The target here is a Barstar family protein from Paracoccus, possibly a single domain of a longer chain. The family is named after barstar, the bacterial protein that inhibits the ribonuclease barnase. The binder is a 72-residue minibinder, and it changes through rounds of edits, each made on the current lead, meaning the best design so far. Every structure below, and every gain, loss or tie, is a computational estimate rather than a measurement.

Target: MTNSLVTIDGDAIPSWQAFHDTFSTKLGFPDFYGRNMDAWIDCMSSLGDADGGLTSVHLAPGEVLTIRVTDQKALQDRHPDIWAGLVDGAAFVNWRAIESGNRALIALAYHD

Starting binder: QRHYSRREIRINVGKREWGDEITRVLRENGFDITPYFAKDGSLVIRLNRRYTKAEVIEARRLAYEKLNELRQ

The predicted pose of the binder on its target:
């Protein structure tokens, strides 16, 4: 089984720079990653494309990447824009997948 | 029958004029492509030939490097 769980620590994300560092490192985004939410959506939308060069983590057909967020409340309280960006970005990735006739790609798992 | 490429490059661009610049860069670098905009506003670049994995990655690199330049 490929790894379908990634854990991010909300306390380790004090800025948009840290957000993009975290995801690019854990999911292997390329060196030309633009470090904005449009780029994040493009990279995450490619999770099912092992040959696309936008991630090093890939999903088998029907798999879902679970993004577990520890210390979510602290992230949301300190950086509501970053939390909203993650939620809205994940939702749009799933929307695009479903509109293309595919299954949702991302689940968010968090507890305050 | 001409093979339609089974690969697409989908890029979330902020402006339609940026799609034209990305298309130009890809064509200047020898890629045979058909661009269009999806309903969600993203640029879809249909690859009209079979390209190797390395070639598709290079096309993505060229496209995103141009997009990063345009956003600055």
């Amino acid at each position: 089984m490929t790894n379908s769980l990634v854990t991010i620590d909300g306390d380790a994300i004090p800025s948009w720079q840290a957000f993009h560092d975290t995801f690019s490192t854990k999911l292997g985004f390329p060196d030309f990653y633009g470090r904005n939410m449009d780029a994040w959506i493009d990279c995450m939308s490619s999770l099912g494309d092992a040959d696309g060069g936008l991630t090093s983590v890939h999903l088998a057909p029907g798999e879902v990447l679970t993004i577990r967020v520890t210390d979510q409340k602290a992230l949301q309280d300190r950086h509501p824009d970053i939390w909203a960006g993650l939620v809205d970005g994940a939702a749009f990735v799933n929307w695009r997948a479903i509109e293309s006739g595919n299954r949702a790609l991302i689940a968010l798992a968090y507890h305050d | 029958q001409r093979h339609y490429s089974r690969r697409e490059i989908r890029i979330n661009v902020g402006k339609r004029e940026w799609g034209d610049e990305i298309t130009r860069v890809l064509r200047e670098n020898g890629f045979d492509i058909t661009p269009y905009f999806a309903k969600d506003g993203s640029l879809v670049i249909r690859l009209n030939r079979r390209y190797t994995k390395a070639e598709v990655i290079e096309a993505r690199r060229l496209a995103y490097e141009k997009l990063n330049e345009l956003r600055q």

The site is strongly acidic. Asp38 and Asp42 sit on a target helix next to Ile41, while Asp31, Asp49 and Asp51 sit in loops, along with Phe32, Gly34, Asn36, Gly52, Gly53 and Leu54. Another helical part contributes Phe92, Arg96 and Ser100, so there is one basic spot and some greasy surface among the acids.

The starting binder meets this site mostly with its second helix. Its Lys53, Arg60 and Arg71 form salt bridges with the target's Asp51, Asp49 and Asp38. Its Arg61 and Tyr64 pack on Phe32, and Asn68 hydrogen-bonds to the Phe32 backbone. On the binder's first strand, Asn12 contacts Asp38 and Asp42, while Arg10 lies against Arg96, a pairing of like charges. Asp40, in a binder loop, forms a salt bridge with that same Arg96.

Round 1 brings two edits, Ile11His on the first strand and Arg61Val on the second helix. Ile11 only grazes the target's Asp42, whereas Arg61 packs on Phe32. The modelled interface deteriorates, and the current lead stays as it was. The model gives no trustworthy placement for this variant, so the contacts can't explain the result or split the blame between the two edits.

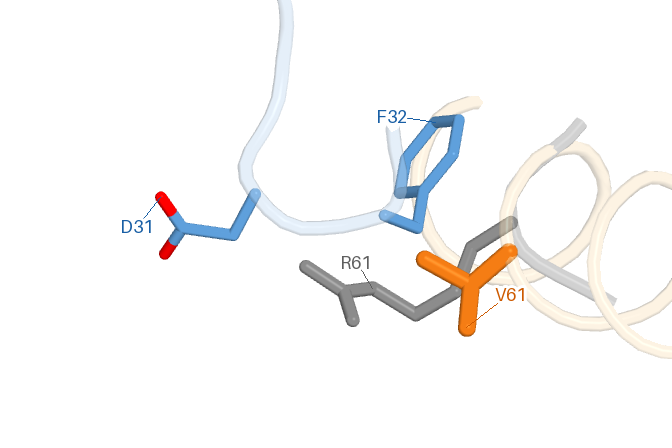
Close-up of the binder edit Arg61Val near the target's Asp31 and Phe32, with the old side chain in gray, the new one in orange and the target's residues in blue. Only one of the repeated predictions is pictured each time, with dashes for its possible hydrogen bonds; the text follows the consensus of the predictions, so the two can differ.

Round 2 pairs Arg7Trp, in a loop near the binder's start, with Tyr64Phe on the second helix. Arg7 has no steady contact, but Tyr64 packs on the target's Phe32 and Asp42 and also hydrogen-bonds to Asp42. The predicted effect is negative, so neither edit is kept. Again the pose is too uncertain to read. Phe lacks the hydroxyl that Tyr64 uses for its hydrogen bond, which may matter, but Arg7Trp could be just as responsible.

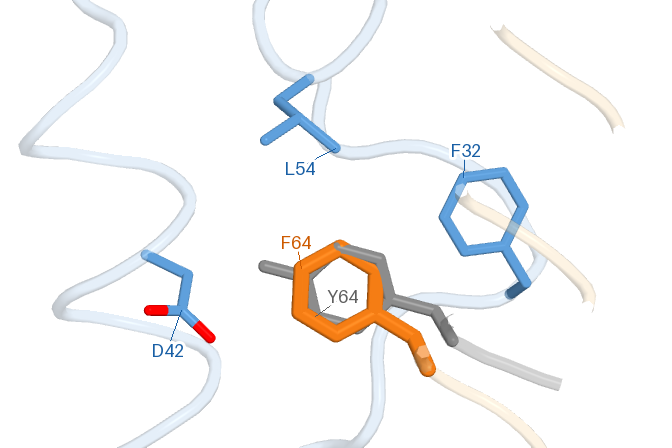
Close-up of the binder edit Tyr64Phe, with the target's Phe32, Asp42 and Leu54 drawn.

Round 3 makes Ala54Glu and Arg71Tyr, both on the second helix. Ala54 touches nothing steadily, and Arg71 holds a salt bridge with the target's Asp38. This time the modelled interface improves, and both edits go into the current lead. Glu54 still makes no steady contact. Tyr71 swaps the salt bridge for a hydrogen bond to Asp38 and packs on Asn36 as well as Asp38. A plausible reason is that an aromatic ring with a hydroxyl offers both surface and polarity here, although Ala54Glu may share the credit.

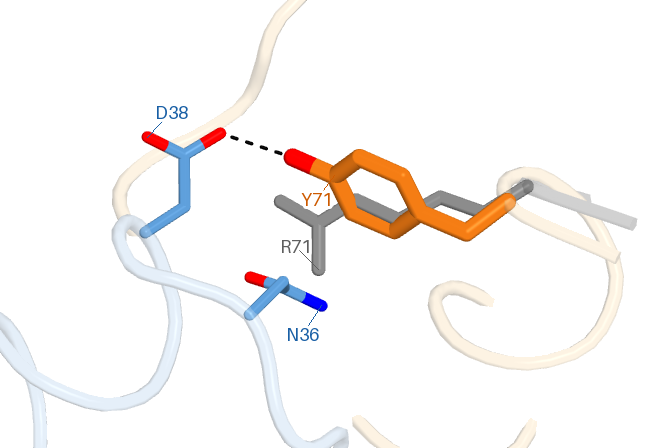
Close-up of the binder edit Arg71Tyr, with the target's Asn36 and Asp38 drawn.

Round 4 is a single edit, Arg6Lys, in the loop before the first strand. Arg6 has only a marginal contact with the target's Asp49. The predicted effect is positive, and Lys6 joins the current lead. It now packs on Asp49, and the binder's Tyr4 does the same, while Arg60 gives up its packing on Gly52. The positive charge is the same before and after, so the likelier reason is that the smaller lysine settles better against this acidic residue.

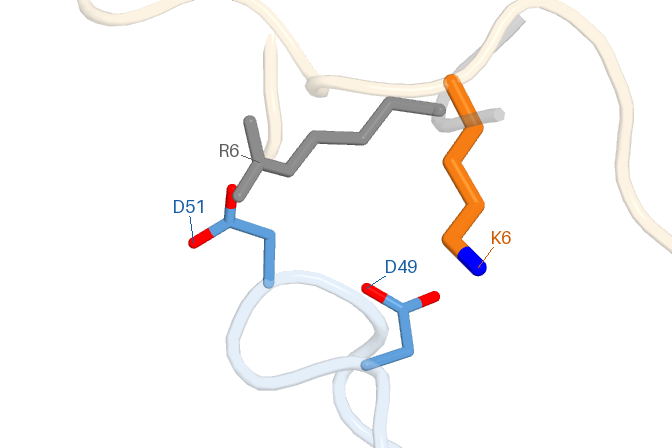
Close-up of the binder edit Arg6Lys, with the target's Asp49 and Asp51 drawn.

Round 5 combines Gln1Gly, at the very start of the chain, with Asn12Leu on the first strand. Gln1 has no steady contact. Asn12 hydrogen-bonds to the target's Asp38 and packs on it, and its backbone hydrogen-bonds to Asp42. The modelled interface improves, so the current lead takes both edits. Leu12 keeps the backbone bond and packs on Asp38, Ile41, Asp42 and Phe92. Elsewhere, the binder's Ser42 gains a hydrogen bond to Arg96, and Tyr71 no longer packs on Asp38. The likely reason is that a greasy side chain suits Ile41 and Phe92 better than a polar one, though Gln1Gly isn't tested separately.

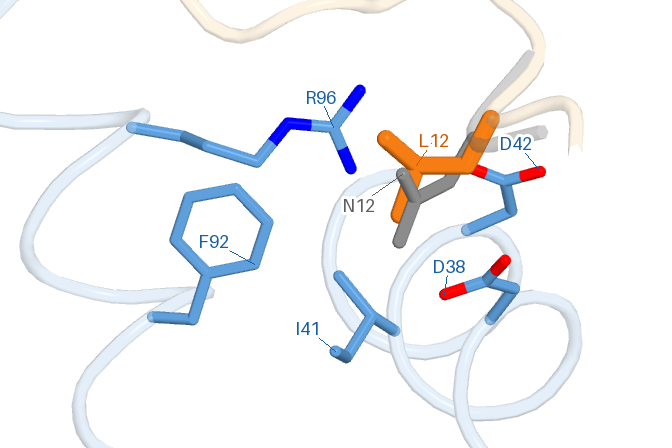
Close-up of the binder edit Asn12Leu, with the target's Asp38, Ile41, Asp42, Phe92 and Arg96 drawn.

Round 6 changes two second-helix residues, Lys53His and Arg61Val. In the current lead, Lys53 packs on the target's Asp51 and Arg61 packs on Phe32. The predicted effect is negative, and both edits are dropped. His53 still packs on Asp51 and Val61 still packs on Phe32, but the binder's Arg60 loses its packing on Phe32. Both edits swap a reliably charged side chain for one with little or no positive charge, which probably suits this acidic surface less well. The pair can't be separated.

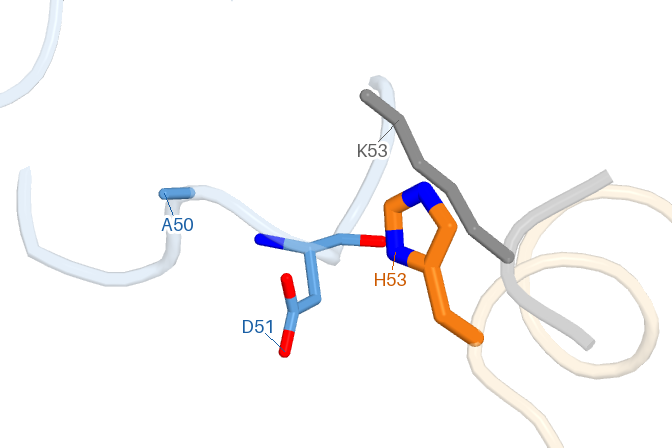
Close-up of the binder edit Lys53His, with the target's Ala50 and Asp51 drawn.

Round 7 is Asn68Ile alone, near the end of the second helix. The side chain of Asn68 hydrogen-bonds to the backbone of the target's Phe32. The modelled interface deteriorates, and Asn68 stays. Ile68 packs on Gly34 instead, and the binder's Ile57 picks up packing on Phe32. Isoleucine can't replace the lost hydrogen bond, and the added greasy contact apparently doesn't make up for it.

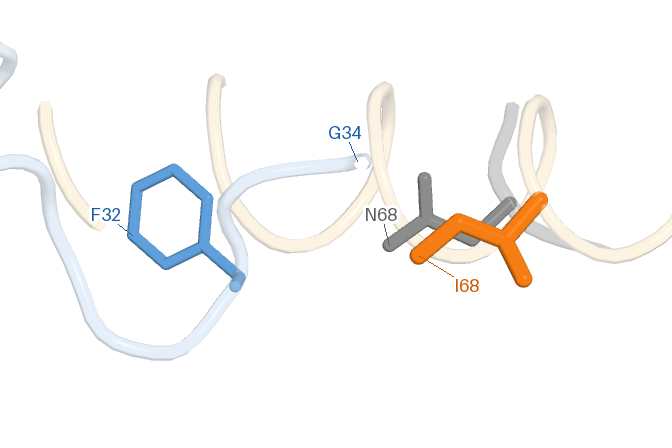
Close-up of the binder edit Asn68Ile, with the target's Phe32 and Gly34 drawn.

Round 8 makes Leu12His and Asn68Leu together. Leu12 packs on the target's Asp38, Ile41, Asp42 and Phe92, and Asn68 holds its bond to the Phe32 backbone. The predicted effect is strongly negative, and the current lead is unchanged. His12 gains a hydrogen bond to Asp38 and keeps its backbone bond to Asp42, but no longer packs on Ile41. Leu68 merely brushes Gly34, while Ser5 gains a hydrogen bond to Asp51. The likely reason is a double loss, of greasy packing at one position and a polar bond at the other, in unknown shares.

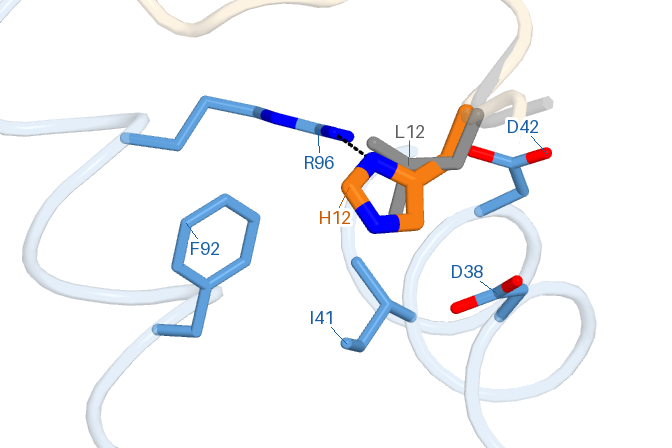
Close-up of the binder edit Leu12His, with the target's Asp38, Ile41, Asp42, Phe92 and Arg96 drawn.

Round 9 has Arg60Tyr and Tyr71Trp, both on the second helix. Arg60 forms a salt bridge with the target's Asp49, hydrogen-bonds to the Gly52 backbone and packs on Phe32 and Leu54. Tyr71 hydrogen-bonds to Asp38. The modelled interface deteriorates badly, so neither edit is carried forward. Tyr60 keeps only the packing on Phe32 and Leu54, and Trp71 comes no closer than a light touch on Asn36. Lys6 does gain a salt bridge with Asp49, but packing by Tyr4, Leu12 and Lys53 thins out. Losing the charge at 60 and the hydrogen bond at 71 is the likely cause, with no way to weigh one against the other.

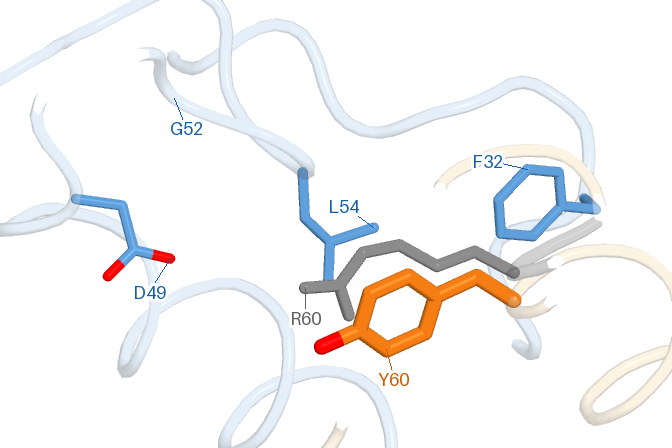
Close-up of the binder edit Arg60Tyr, with the target's Phe32, Asp49, Gly52 and Leu54 drawn.

Round 10 carries three edits: Arg27Gln on the first helix, Tyr36Glu on the second strand and Val56Ile on the second helix. None of the three original residues has a steady contact with the target. The predicted effect is positive, and all three enter the current lead. Gln27 and Glu36 still touch nothing steadily, and Ile56 only skims Gly52. Meanwhile Leu12 stops packing on Asp42, and Asp40 loses its salt bridge with Arg96. The contacts don't explain this gain, and no single edit can claim it.

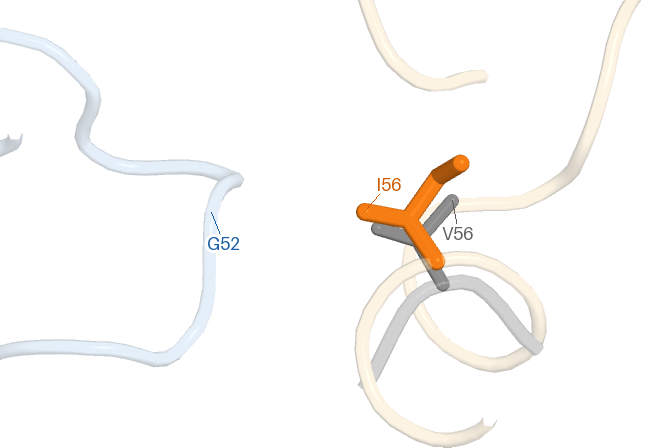
Close-up of the binder edit Val56Ile, with the target's Gly52 drawn.

Round 11 makes Ile56Val, which restores the earlier residue, and Glu58Arg, also on the second helix. Ile56 has its faint contact with the target's Gly52, and Glu58 has none. The modelled interface improves again, and both edits are kept. Neither new residue makes a steady contact. Around them, though, Ser5 hydrogen-bonds to Asp51, Arg60 packs on Gly52 and Arg61 forms a salt bridge with Asp31. Replacing a negative charge with a positive one may suit such an acidic target even without direct contact, but that is only an inference, and the edits aren't separated.

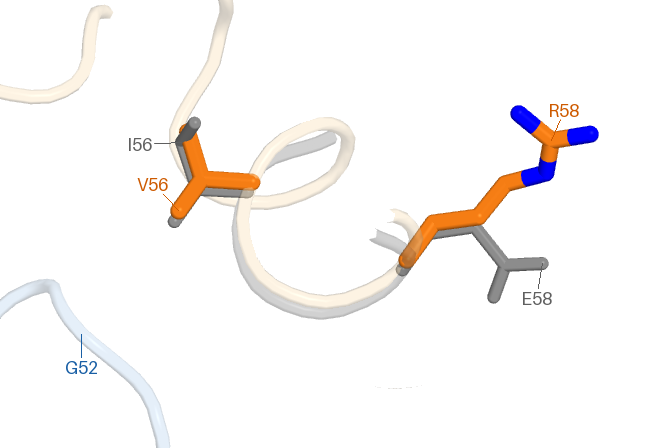
Close-up of the binder edits Ile56Val and Glu58Arg, with the target's Gly52 drawn.

Round 12 pairs Leu12Glu with Tyr71Arg. Leu12 packs on the target's Asp38, Ile41 and Phe92, with its backbone bonded to Asp42. Tyr71 packs on Asn36 and hydrogen-bonds to Asp38. The predicted effect is strongly negative, and the current lead stands. Glu12 forms a salt bridge with Arg96 but sits close to Asp38 and Asp42 and loses Phe92. Arg71 forms a salt bridge with Asp38, yet the pair still fares badly. Repulsion between Glu12 and the two aspartates is the likeliest problem, and the part played by Arg71 is unclear.

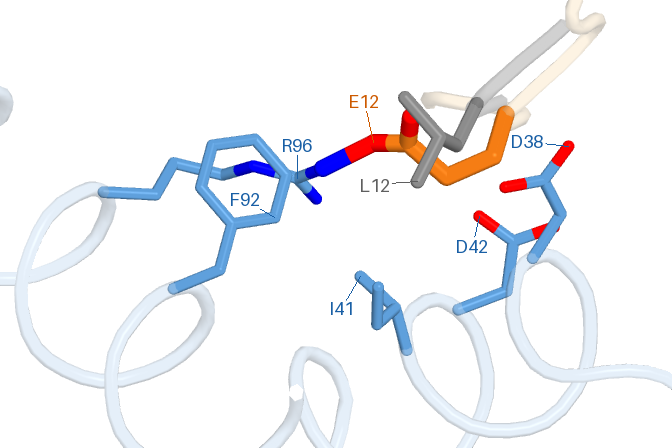
Close-up of the binder edit Leu12Glu, from the round that also changes Tyr71, with the target's Asp38, Ile41, Asp42, Phe92 and Arg96 drawn.

Round 13 tries Leu12Ile and Asn68Gln. The residues being replaced are the greasy Leu12, on Asp38, Ile41 and Phe92 of the target, and Asn68, bonded to the Phe32 backbone. The modelled interface deteriorates, and the current lead keeps both original residues. Yet Ile12 packs on everything Leu12 does, plus Asp42 and Arg96, and Gln68 keeps the hydrogen bond while packing on Gly34. Tyr71 does lose its packing on Asn36, but the contacts as a whole don't account for the drop.

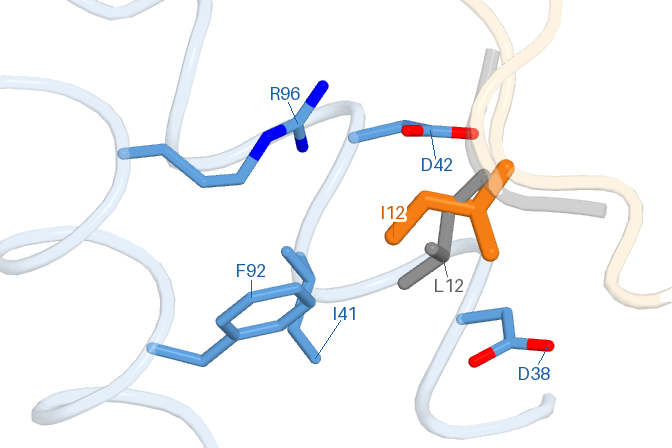
Close-up of the binder edit Leu12Ile, with the target's Asp38, Ile41, Asp42, Phe92 and Arg96 drawn.

Round 14 edits Ser5Gln in the early loop and Arg10Leu on the first strand. Ser5 hydrogen-bonds to the target's Asp51, and Arg10 has only loose contact with Asp42, Arg96 and Ser100. The predicted effect is neutral, and the current lead is retained. Gln5 loses the bond to Asp51, while Leu10 packs on Arg96. One reading is that removing a like charge near Arg96 offsets the lost hydrogen bond, but the pair can't confirm it.

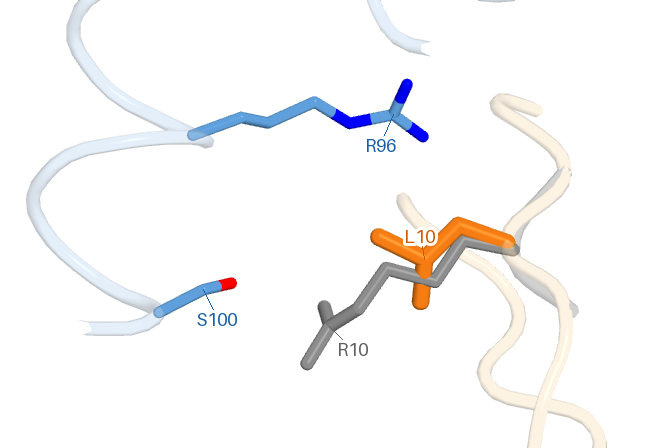
Close-up of the binder edit Arg10Leu, with the target's Arg96 and Ser100 drawn.

Round 15 makes Ser5Leu and Tyr71Phe. Ser5 again starts with its hydrogen bond to the target's Asp51, and Tyr71 with its bond to Asp38 and packing on Asn36. The modelled interface deteriorates sharply, and both edits are discarded. Leu5 has no steady contact, and Phe71 keeps Asn36 but not the bond to Asp38. Lys6 trades its packing on Asp49 for a salt bridge. Losing two hydrogen bonds to acidic residues is the probable reason, in proportions the pair leaves open.

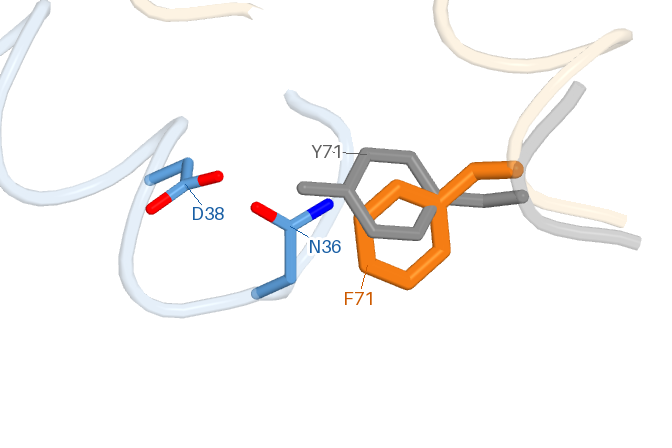
Close-up of the binder edit Tyr71Phe, with the target's Asn36 and Asp38 drawn.

Round 16 changes Arg60Asn and Asn68Thr on the second helix. Arg60 has its salt bridge with the target's Asp49, its bond to the Gly52 backbone and packing on Phe32, Gly52 and Leu54. Asn68 has its bond to the Phe32 backbone. The predicted effect is strongly negative, so the current lead doesn't move. The model can't place this variant reliably, so there are no new contacts to interpret. Asparagine is shorter and uncharged, which fits a loss at position 60, but Asn68Thr may contribute too.

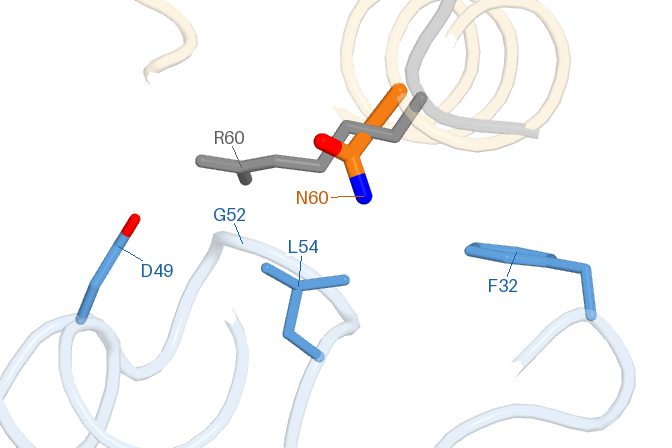
Close-up of the binder edit Arg60Asn, with the variant laid onto the earlier design's pose and the target's Phe32, Asp49, Gly52 and Leu54 drawn.

Round 17 is Leu12Glu by itself. Leu12 still packs on the target's Asp38, Ile41 and Phe92, with its backbone bonded to Asp42. The modelled interface deteriorates, and Leu12 remains. Glu12 again forms a salt bridge with Arg96, sits near Asp38 and Asp42, and loses Phe92. So this edit is unfavorable on its own, most likely through like-charge repulsion. The drop is smaller than when Tyr71Arg came along, which hints that Arg71 adds a cost of its own.

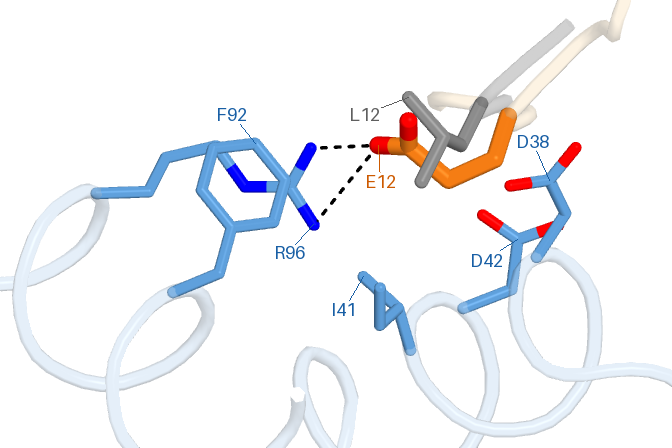
Close-up of the binder edit Leu12Glu made alone, with the target's Asp38, Ile41, Asp42, Phe92 and Arg96 drawn.

The overall best is therefore the lead from round 11, predicted to be far better than the starting design. It differs from the start by Gln1Gly, Arg6Lys, Asn12Leu, Arg27Gln, Tyr36Glu, Ala54Glu, Glu58Arg and Arg71Tyr.

Final binder: GRHYSKREIRILVGKREWGDEITRVLQENGFDITPEFAKDGSLVIRLNRRYTKEEVIRARRLAYEKLNELYQ

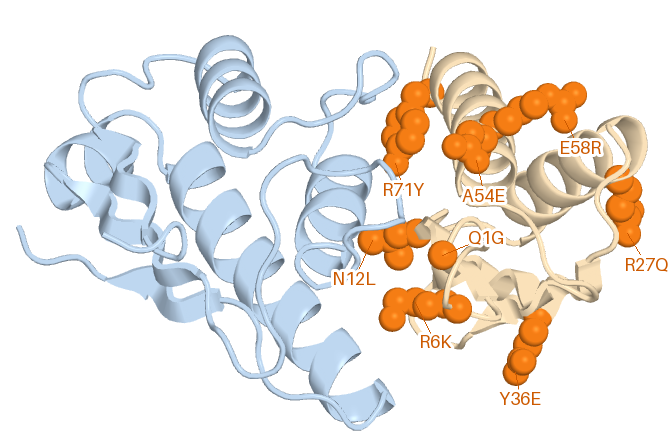
The whole final complex, with the target in pale blue, the binder in pale orange and the side chains that differ from the start as orange spheres.

What does this target want from a binder? Above all, the predictions favor positive charge facing its acidic loops. Arg60 reaches Asp49 and the Gly52 backbone, and both replacements, Tyr and Asn, come with large predicted losses, though always beside a second edit. Lys53 at Asp51 and Arg61 at Asp31 and Phe32 look worth keeping for the same reason, with the same caveat. Lys6 at Asp49 is better supported, because it was changed alone.

Position 12 favors a greasy side chain against Ile41 and Phe92. Leucine is the best residue seen there. Glutamate is worse even alone, histidine does badly in a pair, and isoleucine remains unsettled because it came with Asn68Gln.

Other positions call for polar groups. Asn68 should keep its bond to the Phe32 backbone, since isoleucine alone costs predicted affinity. Tyr71 appears to work through both its ring and its hydroxyl at Asn36 and Asp38, as Trp, Phe and Arg all arrive with large predicted losses, each in a pair. Tyr64 probably deserves the same care at Phe32 and Asp42.

The things to avoid are a negative charge beside Asp38 and Asp42, and greasy replacements where a side chain already hydrogen-bonds to the target. Residues away from the interface can matter too, as rounds 10 and 11 suggest, but the contacts don't show why.